# Designing an antibody Fv against dihydrodipicolinate reductase

The target is dihydrodipicolinate reductase from Alphaproteobacteria: MLRSLAICGVLMLAALPARAEFATVQDRATFLDLVAGRTLSRPMVTLKVTPDGAISGQGALWQVTGAWTWREGYFCRDLNWGGDALGYDCQVVLARGDTIRFVAERGRGDQAEFKLR

The starting Fv, numbered sequentially along each chain: VH: EVQLLESGGGLVQPGGSLRLSCAASGFTSSNYDMSWVRQAPGKGLEWVSAISDDGSMIYYADSVKGRFTISRDNSKNTLYLQMNSLRAEDTAVYYCARDDPDSDEQIMLWGRGTLVTVSS VL: QSVLTQPPSVSAAPGQKVTISCSGSSSKKGINAFSWYQQLPGTAPKLLIYDNKFRQSGIPDRFSGSKSGTSATLGITGLQTGDEADYYCGTLDLSRQHIVFGGGTKLTVL

Predicted starting complex, target first:
């Protein structure tokens, strides 16, 4: 009985999660702690997000430029891609370790993930 | 000399499986994102899948999701495509490709391709 | 369906000029920057033009690219018999996060 309870307790502690969940980035300071001085990368796309409100980057075959602000818990941005504006959008930001996720249309749209390097 | 060489193509029946390999030489593949692009006989190019340099980010075309698995073994400088539940419409030459956004000379390096034929 | 539409074939005589069109749907997001690829018979594709108008290193200046809205054009002047190939346009579909290709155009040099 006692040894079975101790084994069960140890198994419960060993079963505690070793992997992080995505957490919502709530404010600008936390966002900048993640992205400033780092490259956001995924296949075909690399981006930099700077504290002065600029976005720059390059895909394998194109250039990206833009601007961002932090507004009411959202990352809000305008991007130009291949010389054309993509349209203003405000996005939910989430992070898990060195992975950052953006969810378009205030969290109701498509998502994109980047590795922070 | 920088090269990509695909292998593992062949004839397979519908519902069968094949595993393609892409061997990189002349560069360290773990520094680059890699992809598969296919071309059915007499048809155009179709992107199939991509994988990040460390394997942490993986993408598939809708036409292959759930049937194909991209992977890499960076210790062997090799990219893989596991193809299961093959269909006639998967018949194509399969190219591997390296994306190098920082290169002025070869932004996109292609292999020579390997033919997969799915036929009963 | 093809996101990018190309004519199936074009032809012109040696020394002439030809253009190849690539039309994107105005309703597709992320069709903003075009690349062009040449595929000679029996070979892998080769990048010609990226970011609408820039030539890949080693591509002669008789190849040119341009963009208007969601459409792109590849221009080839001083046609040579060695230019006979299939030509593909491509763009990054930002919402799907991968390259999409046009259906291809066969150039015949008569």
């Amino acid at each position: 009985m006692l040894r079975s309870l101790a084994i069960c307790g140890v198994l419960m502690l060993a079963a505690l999660p070793a992997r992080a969940e995505f957490a919502t980035v709530q404010d600008r300071a936390t966002f900048l702690d993640l992205v400033a001085g780092r490259t956001l990368s995924r296949p075909m796309v690399t981006l930099k997000v700077t504290p002065d409100g600029a976005i720059s980057g390059q895909g394998a075959l194109w250039q990206v430029t833009g601007a961002w602000t932090w507004r009411e818990g959202y990352f809000c941005r305008d991007l130009n891609w291949g010389g054309d504006a993509l349209g203003y959008d405000c996005q939910v930001v989430l992070a898990r370790g060195d992975t950052i996720r953006f969810v378009a249309e205030r969290g109701r749209g498509d998502q994109a993930e980047f590795k922070l390097r | 000399e920088v090269q990509l060489l695909e292998s593992g193509g062949g004839l397979v029946q519908p519902g069968g499986s094949l595993r393609l390999s892409c061997a990189a030489s002349g560069f360290t593949s773990s520094n680059y994102d890699m992809s598969w692009v296919r071309q059915a006989p007499g048809k155009g190019l179709e992107w199939v899948s991509a994988i990040s340099d460390d394997g942490s980010m993986i993408y598939y075309a809708d036409s292959v999701k759930g049937r194909f698995t991209i992977s890499r073994d960076n210790s062997k400088n090799t990219l893989y495509l596991q193809m299961n539940s093959l269909r006639a419409e998967d018949t194509a030459v399969y190219y591997c490709a390296r994306d190098d956004p920082d290169s002025d000379e070869q932004i996109m390096l292609w292999g020579r391709g390997t033919l997969v034929t799915v036929s009963s | 369906q093809s996101v990018l539409t190309q004519p199936p074939s074009v032809s012109a005589a040696p020394g002439q000029k030809v253009t190849i069109s690539c039309s994107g749907s105005s309703s597709k997001k992320g069709i903003n920057a075009f690349s062009w690829y040449q595929q000679l018979p029996g070979t892998a594709p080769k990048l010609l033009i990226y970011d609408n108008k820039f030539r890949q290193s080693g591509i002669p200046d008789r190849f040119s690219g341009s963009k208007s809205g969601t459409s792109a054009t590849l221009g080839i002047t001083g046609l040579q018999t060695g230019d006979e190939a299939d030509y593909y346009c491509g763009t990054l579909d930002l919402s799907r996060q991968h390259i999409v290709f046009g259906g291809g155009t066969k150039l015949t040099v008569l």

Nothing here is measured in a lab: every structure and outcome is a computed prediction.

## Around the target's K115, W62 and W81

Round 1 makes two replacements in the starting design, our first parent: D to M at VH position 54 and D to Q at VL position 51. VH D54 forms a salt bridge with target K115, while VL D51 pairs backbones with target L61 and rests against W62. Should we expect binding to stay intact, or change?

Prediction: It changes for the worse, so the parent stays. The variant has no reliable pose, and either lost aspartate could be responsible.

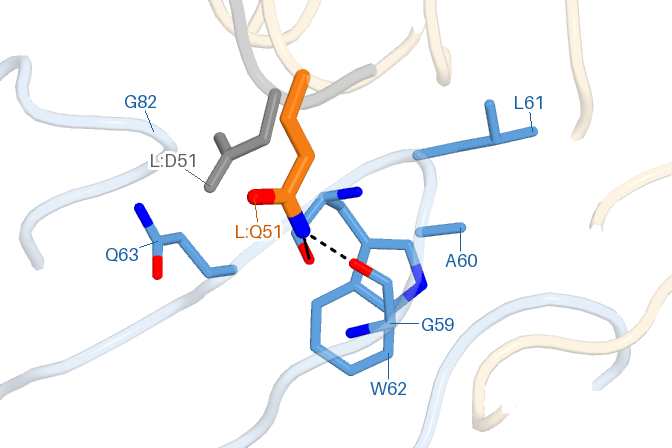
D to Q at VL position 51 near target L61 and W62, with the old side chain gray, the new one orange and target residues blue. Each close-up shows one of several predicted models, with close polar atoms joined by dashes; the text follows the consensus of the predictions, so the two can differ.

Round 2 tries A to D at VL position 33 and L to Y at VL position 92. A33 grazes target W62, W81 and G82, and L92 sits against both tryptophans. Does this improve binding?

Prediction: No, it makes binding far worse. No dependable pose emerges; a charge or hydroxyl may be costly to bury among these rings.

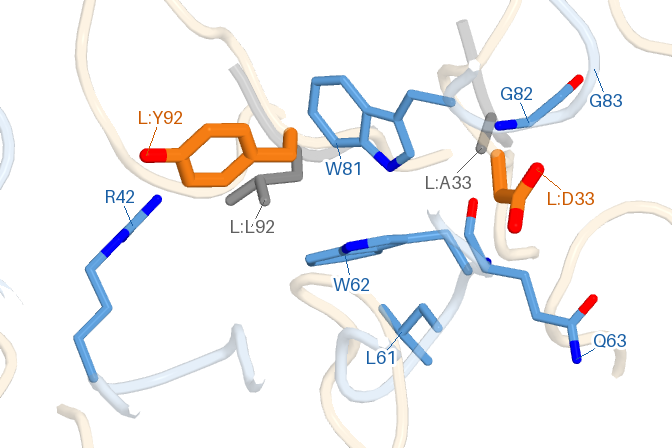
A to D at VL position 33 and L to Y at 92 near target W62 and W81, with the variant overlaid on the parent's pose.

Round 3 pairs A to L at VL position 33, beside those tryptophans, with L to M at VL position 94, which touches target W81. Would this variant outcompete the parent?

Prediction: No, it would plausibly lose by a wide margin. Its placement is uncertain. Position 33 may have little spare room, though the methionine could also be at fault.

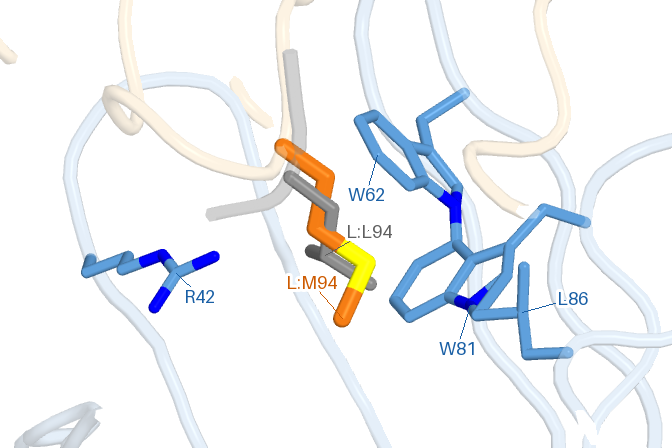
L to M at VL position 94 near target W81 and L86.

Round 4 makes only D to S at VH position 54, the salt-bridge partner of target K115. If built, would it beat the parent?

Prediction: Probably not; it would fall far short, with no trustworthy pose. Serine and the earlier methionine both lack a negative charge, which this basic patch likely favors.

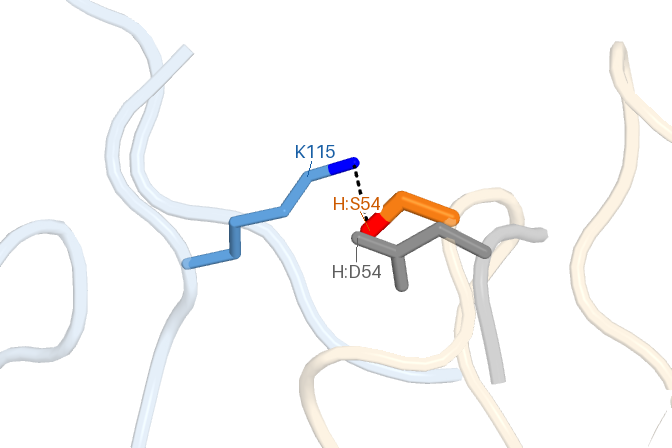
D to S at VH position 54 beside target K115.

## The R42–P43 stretch and the VL loops

Round 5 tries Q to N at VL position 97 and H to L at VL position 98. Q97 touches target R42 and A112 and hydrogen-bonds to the Q111 backbone; H98 has no steady contact. Is binding preserved, improved or reduced?

Prediction: Improved, and this becomes the parent. N97 lies against target R42 and hydrogen-bonds to it and to the P43 backbone, while L98 brushes M44. The shorter amide may fit better, but neither replacement is tested alone.

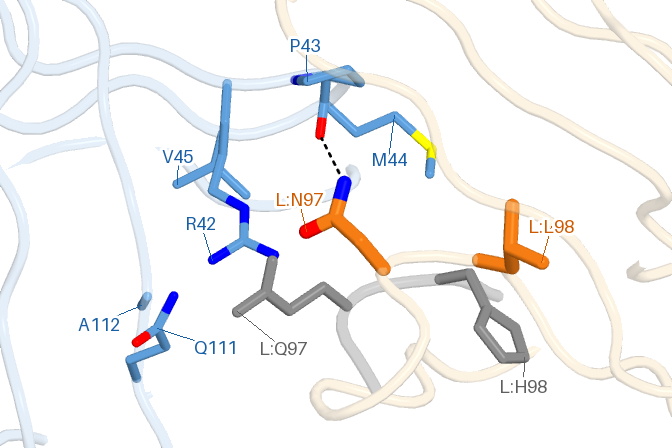
Q to N at VL position 97 and H to L at 98 near target R42, P43 and M44.

Round 6 combines N to M at VL position 32 with D to P at VL position 51. N32 hydrogen-bonds to target D84; D51 bonds to the L61 and Q63 backbones and touches W62. Should binding hold, or change?

Prediction: It changes, much for the worse, leaving the pose unresolved. Methionine lacks asparagine's polar group and proline lacks a backbone NH, so either could break hydrogen bonds.

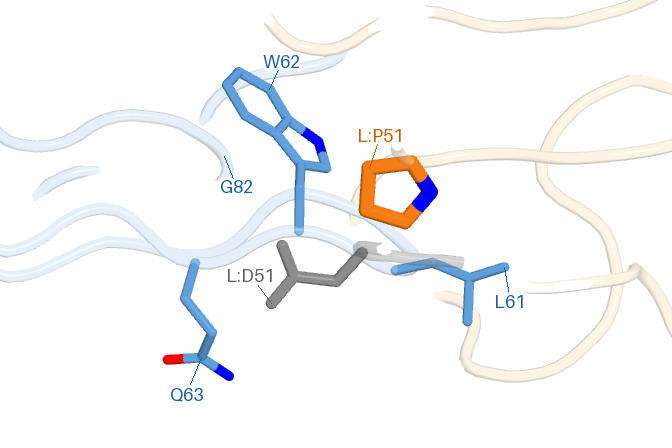
D to P at VL position 51 near target L61, W62 and Q63.

Round 7 brings D to N at VH position 33 and M to W at VH position 57. D33 touches target P43, and M57 lies across R42, P43 and E113 through K115. Does binding improve?

Prediction: No, it gets worse, and no clear pose is found. A rigid indole may fit less well than flexible methionine, or the lost charge may matter.

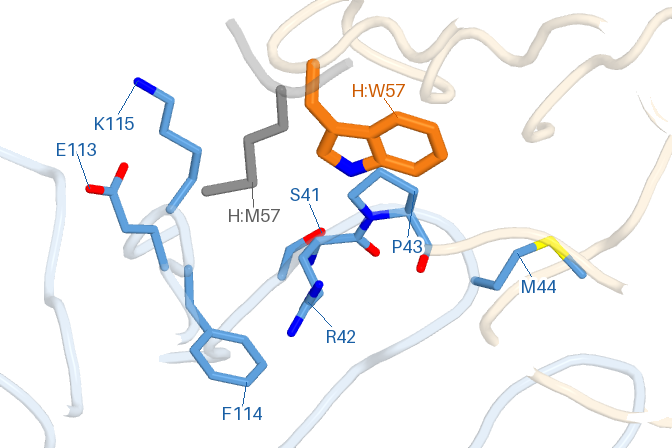
M to W at VH position 57 near target R42, P43 and E113 through K115.

Round 8 is Y to R at VH position 59, where the tyrosine covers target R42 and P43 and hydrogen-bonds to R42. Would it outcompete the parent?

Prediction: No, plausibly it would lose. Without a reliable pose we can only infer why: it trades a ring against proline for a positive charge beside another arginine.

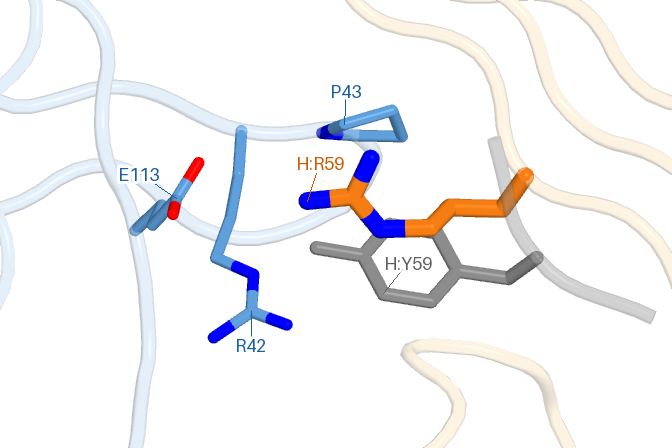
Y to R at VH position 59 near target R42, P43 and E113.

Round 9 tries A to L at VL position 33 and N to Q at VL position 97. A33 skims target W62, W81 and G82, while N97 bonds to R42 and P43. Once built, would this beat the parent?

Prediction: Probably not; it would trail badly and lacks a convincing pose. Glutamine at 97 is compatible with the starting pose, so suspicion falls more on leucine crowding position 33.

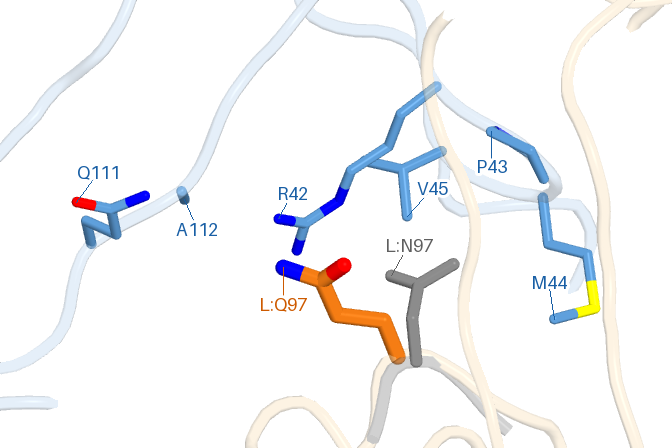
N to Q at VL position 97 near target R42, P43 and Q111.

## CDR-H3 and its neighbors

Round 10 joins Q to P at VH position 106, which has no steady contact, with L to F at VL position 92, which touches target W62 and W81. Is binding preserved, improved or reduced?

Prediction: Improved, and both replacements carry forward. P106 meets target A60 and L61, and F92 adds M44 and V45 to the tryptophans, although VH D99 loses M44. Fuller nonpolar packing probably helps, with the credit unassigned between the two.

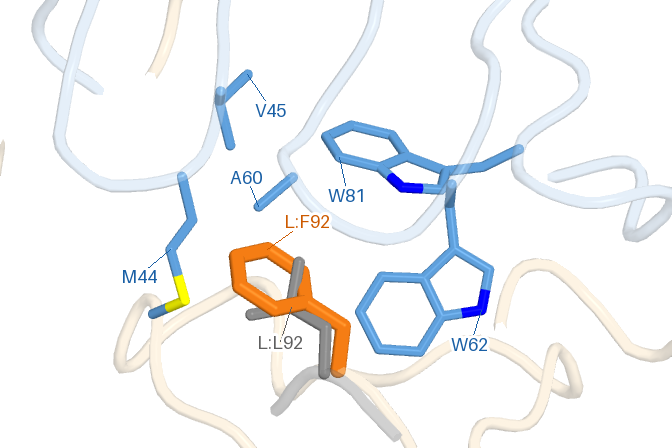
L to F at VL position 92 among target M44, V45, W62 and W81.

Round 11 combines Y to R at VH position 59, against target R42 and P43, with I to Y at VL position 31, against W62, W81 and D84. Should we expect intact binding, or a change?

Prediction: A large change for the worse, with no settled pose. The arginine already hurts alone, and tyrosine may add crowding.

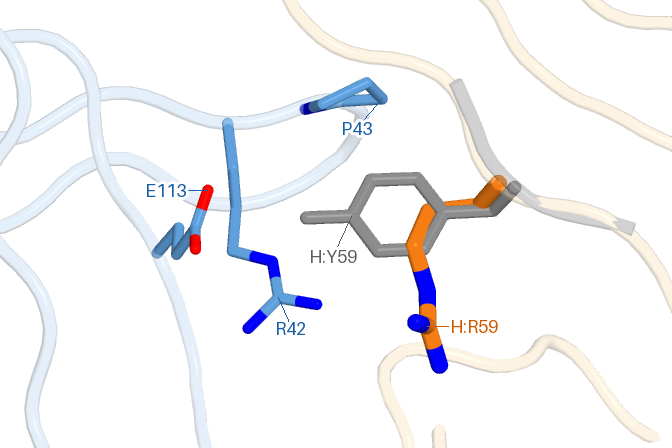
Y to R at VH position 59 beside target R42 and P43.

Round 12 pairs Y to R at VH position 59 with D to S at VH position 33. Y59 still touches target R42 and P43; D33 touches P43 and now hydrogen-bonds to the M44 backbone. Does this improve binding?

Prediction: No, binding is far worse and the pose uncertain. Losing aspartate's bond may compound the cost of the arginine.

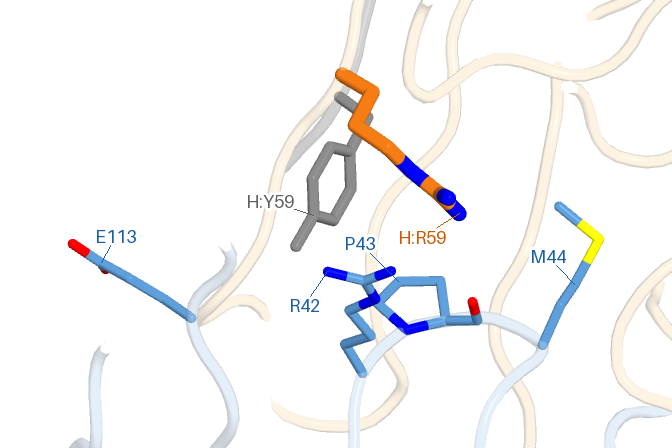
Y to R at VH position 59 near target R42, P43 and M44, with the variant overlaid on the parent's pose.

Round 13 is S to E at VH position 103, where serine only grazes target Q58. Would the variant outcompete the parent?

Prediction: Yes, plausibly by a wide margin, and it becomes the parent. E103 also only grazes Q58, so its own contacts do not explain the gain. Elsewhere, VH D99 and P101 gain target M44 and VL S35 gains W62, while VH D53 loses K115, VH Y59 loses R42 and VL I99 loses M44. The interface may be resettling.

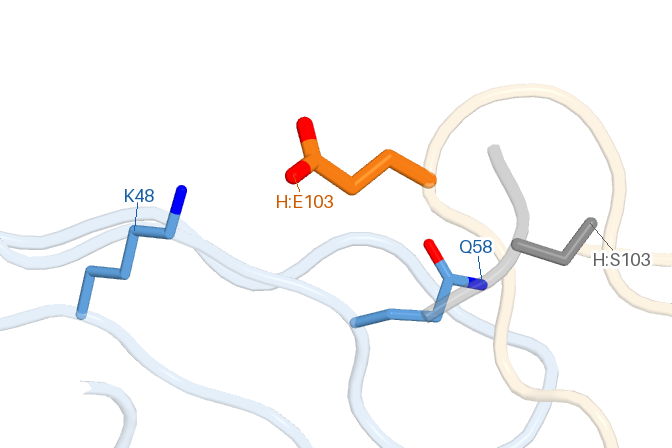
S to E at VH position 103 near target K48 and Q58, with the earlier binder overlaid on the new pose.

## Along the target's backbone

Round 14 tries D to F at VH position 33, which touches target P43 and bonds to the M44 backbone. If made, would it beat the parent?

Prediction: Probably not; it would fall far short. F33 lies against target R42, P43 and M44 but loses the hydrogen bond. Since the asparagine and serine variants also lose, albeit with partner replacements, the carboxylate itself may matter.

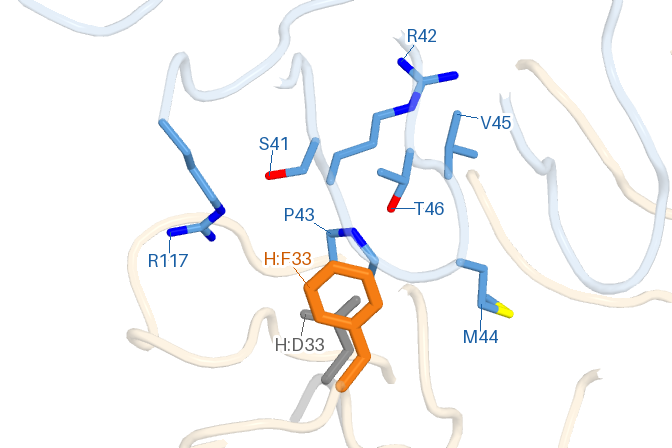
D to F at VH position 33 near target R42, P43 and M44.

Round 15 makes N to I at VL position 52 and N to M at VL position 97. N52 bonds to the target's G82 backbone, and N97 to R42 and the P43 backbone. Is binding preserved, improved or reduced?

Prediction: Sharply reduced, with no credible pose. Both replacements remove amides, likely leaving polar target groups without partners.

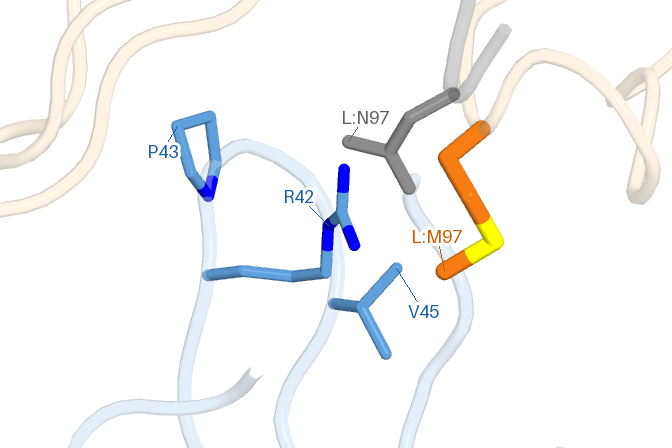
N to M at VL position 97 near target R42, P43 and V45.

Round 16 tries S to A at VH position 56, which brushes target K115, and F to M at VL position 34, which makes a backbone hydrogen bond with target W62. Should binding stay intact, or change?

Prediction: It changes, much for the worse. A56 has no steady contact, M34 keeps the bond, and nearby contacts shuffle, with VL K67 trading the target's G82 backbone for a D84 salt bridge. These shifts do not clearly explain so large a drop.

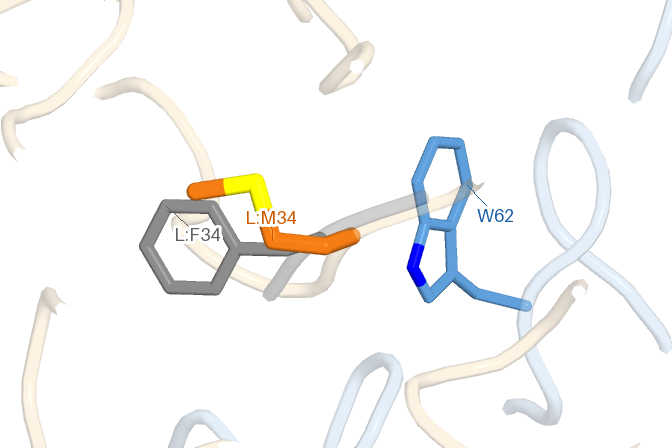
F to M at VL position 34 beside target W62.

## What this target wants

The best design comes from round 13 and is predicted to bind far better than the start, with VH E103 and P106 and VL F92, N97 and L98: VH: EVQLLESGGGLVQPGGSLRLSCAASGFTSSNYDMSWVRQAPGKGLEWVSAISDDGSMIYYADSVKGRFTISRDNSKNTLYLQMNSLRAEDTAVYYCARDDPDEDEPIMLWGRGTLVTVSS VL: QSVLTQPPSVSAAPGQKVTISCSGSSSKKGINAFSWYQQLPGTAPKLLIYDNKFRQSGIPDRFSGSKSGTSATLGITGLQTGDEADYYCGTFDLSRNLIVFGGGTKLTVL

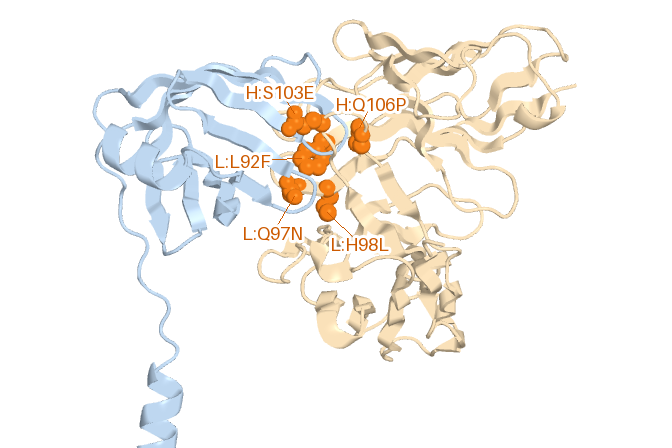
The final complex, with the target pale blue, the binder pale orange and side chains that differ from the start as orange spheres.

The predictions favor nonpolar packing around target L61, W62 and W81, supplied by VH P106 and VL I31, F92 and L94, with a small alanine at VL position 33. Around target R42 through M44, they favor flexible VH M57, aromatic VH Y59 and short hydrogen-bonding side chains at VH D33 and VL N97.

They also favor acidic VH D53 and D54, both finally paired with target R117, and polar VL N32, D51 and N52 along the target's loops. Glutamate is preferred at VH position 103, for unclear reasons.

The clearest things to avoid, each modelled alone, are serine at VH position 54, arginine at VH position 59 and phenylalanine at VH position 33. Paired replacements also argue, less firmly, against enlarging VL A33 or trading hydrogen-bonding side chains for nonpolar ones.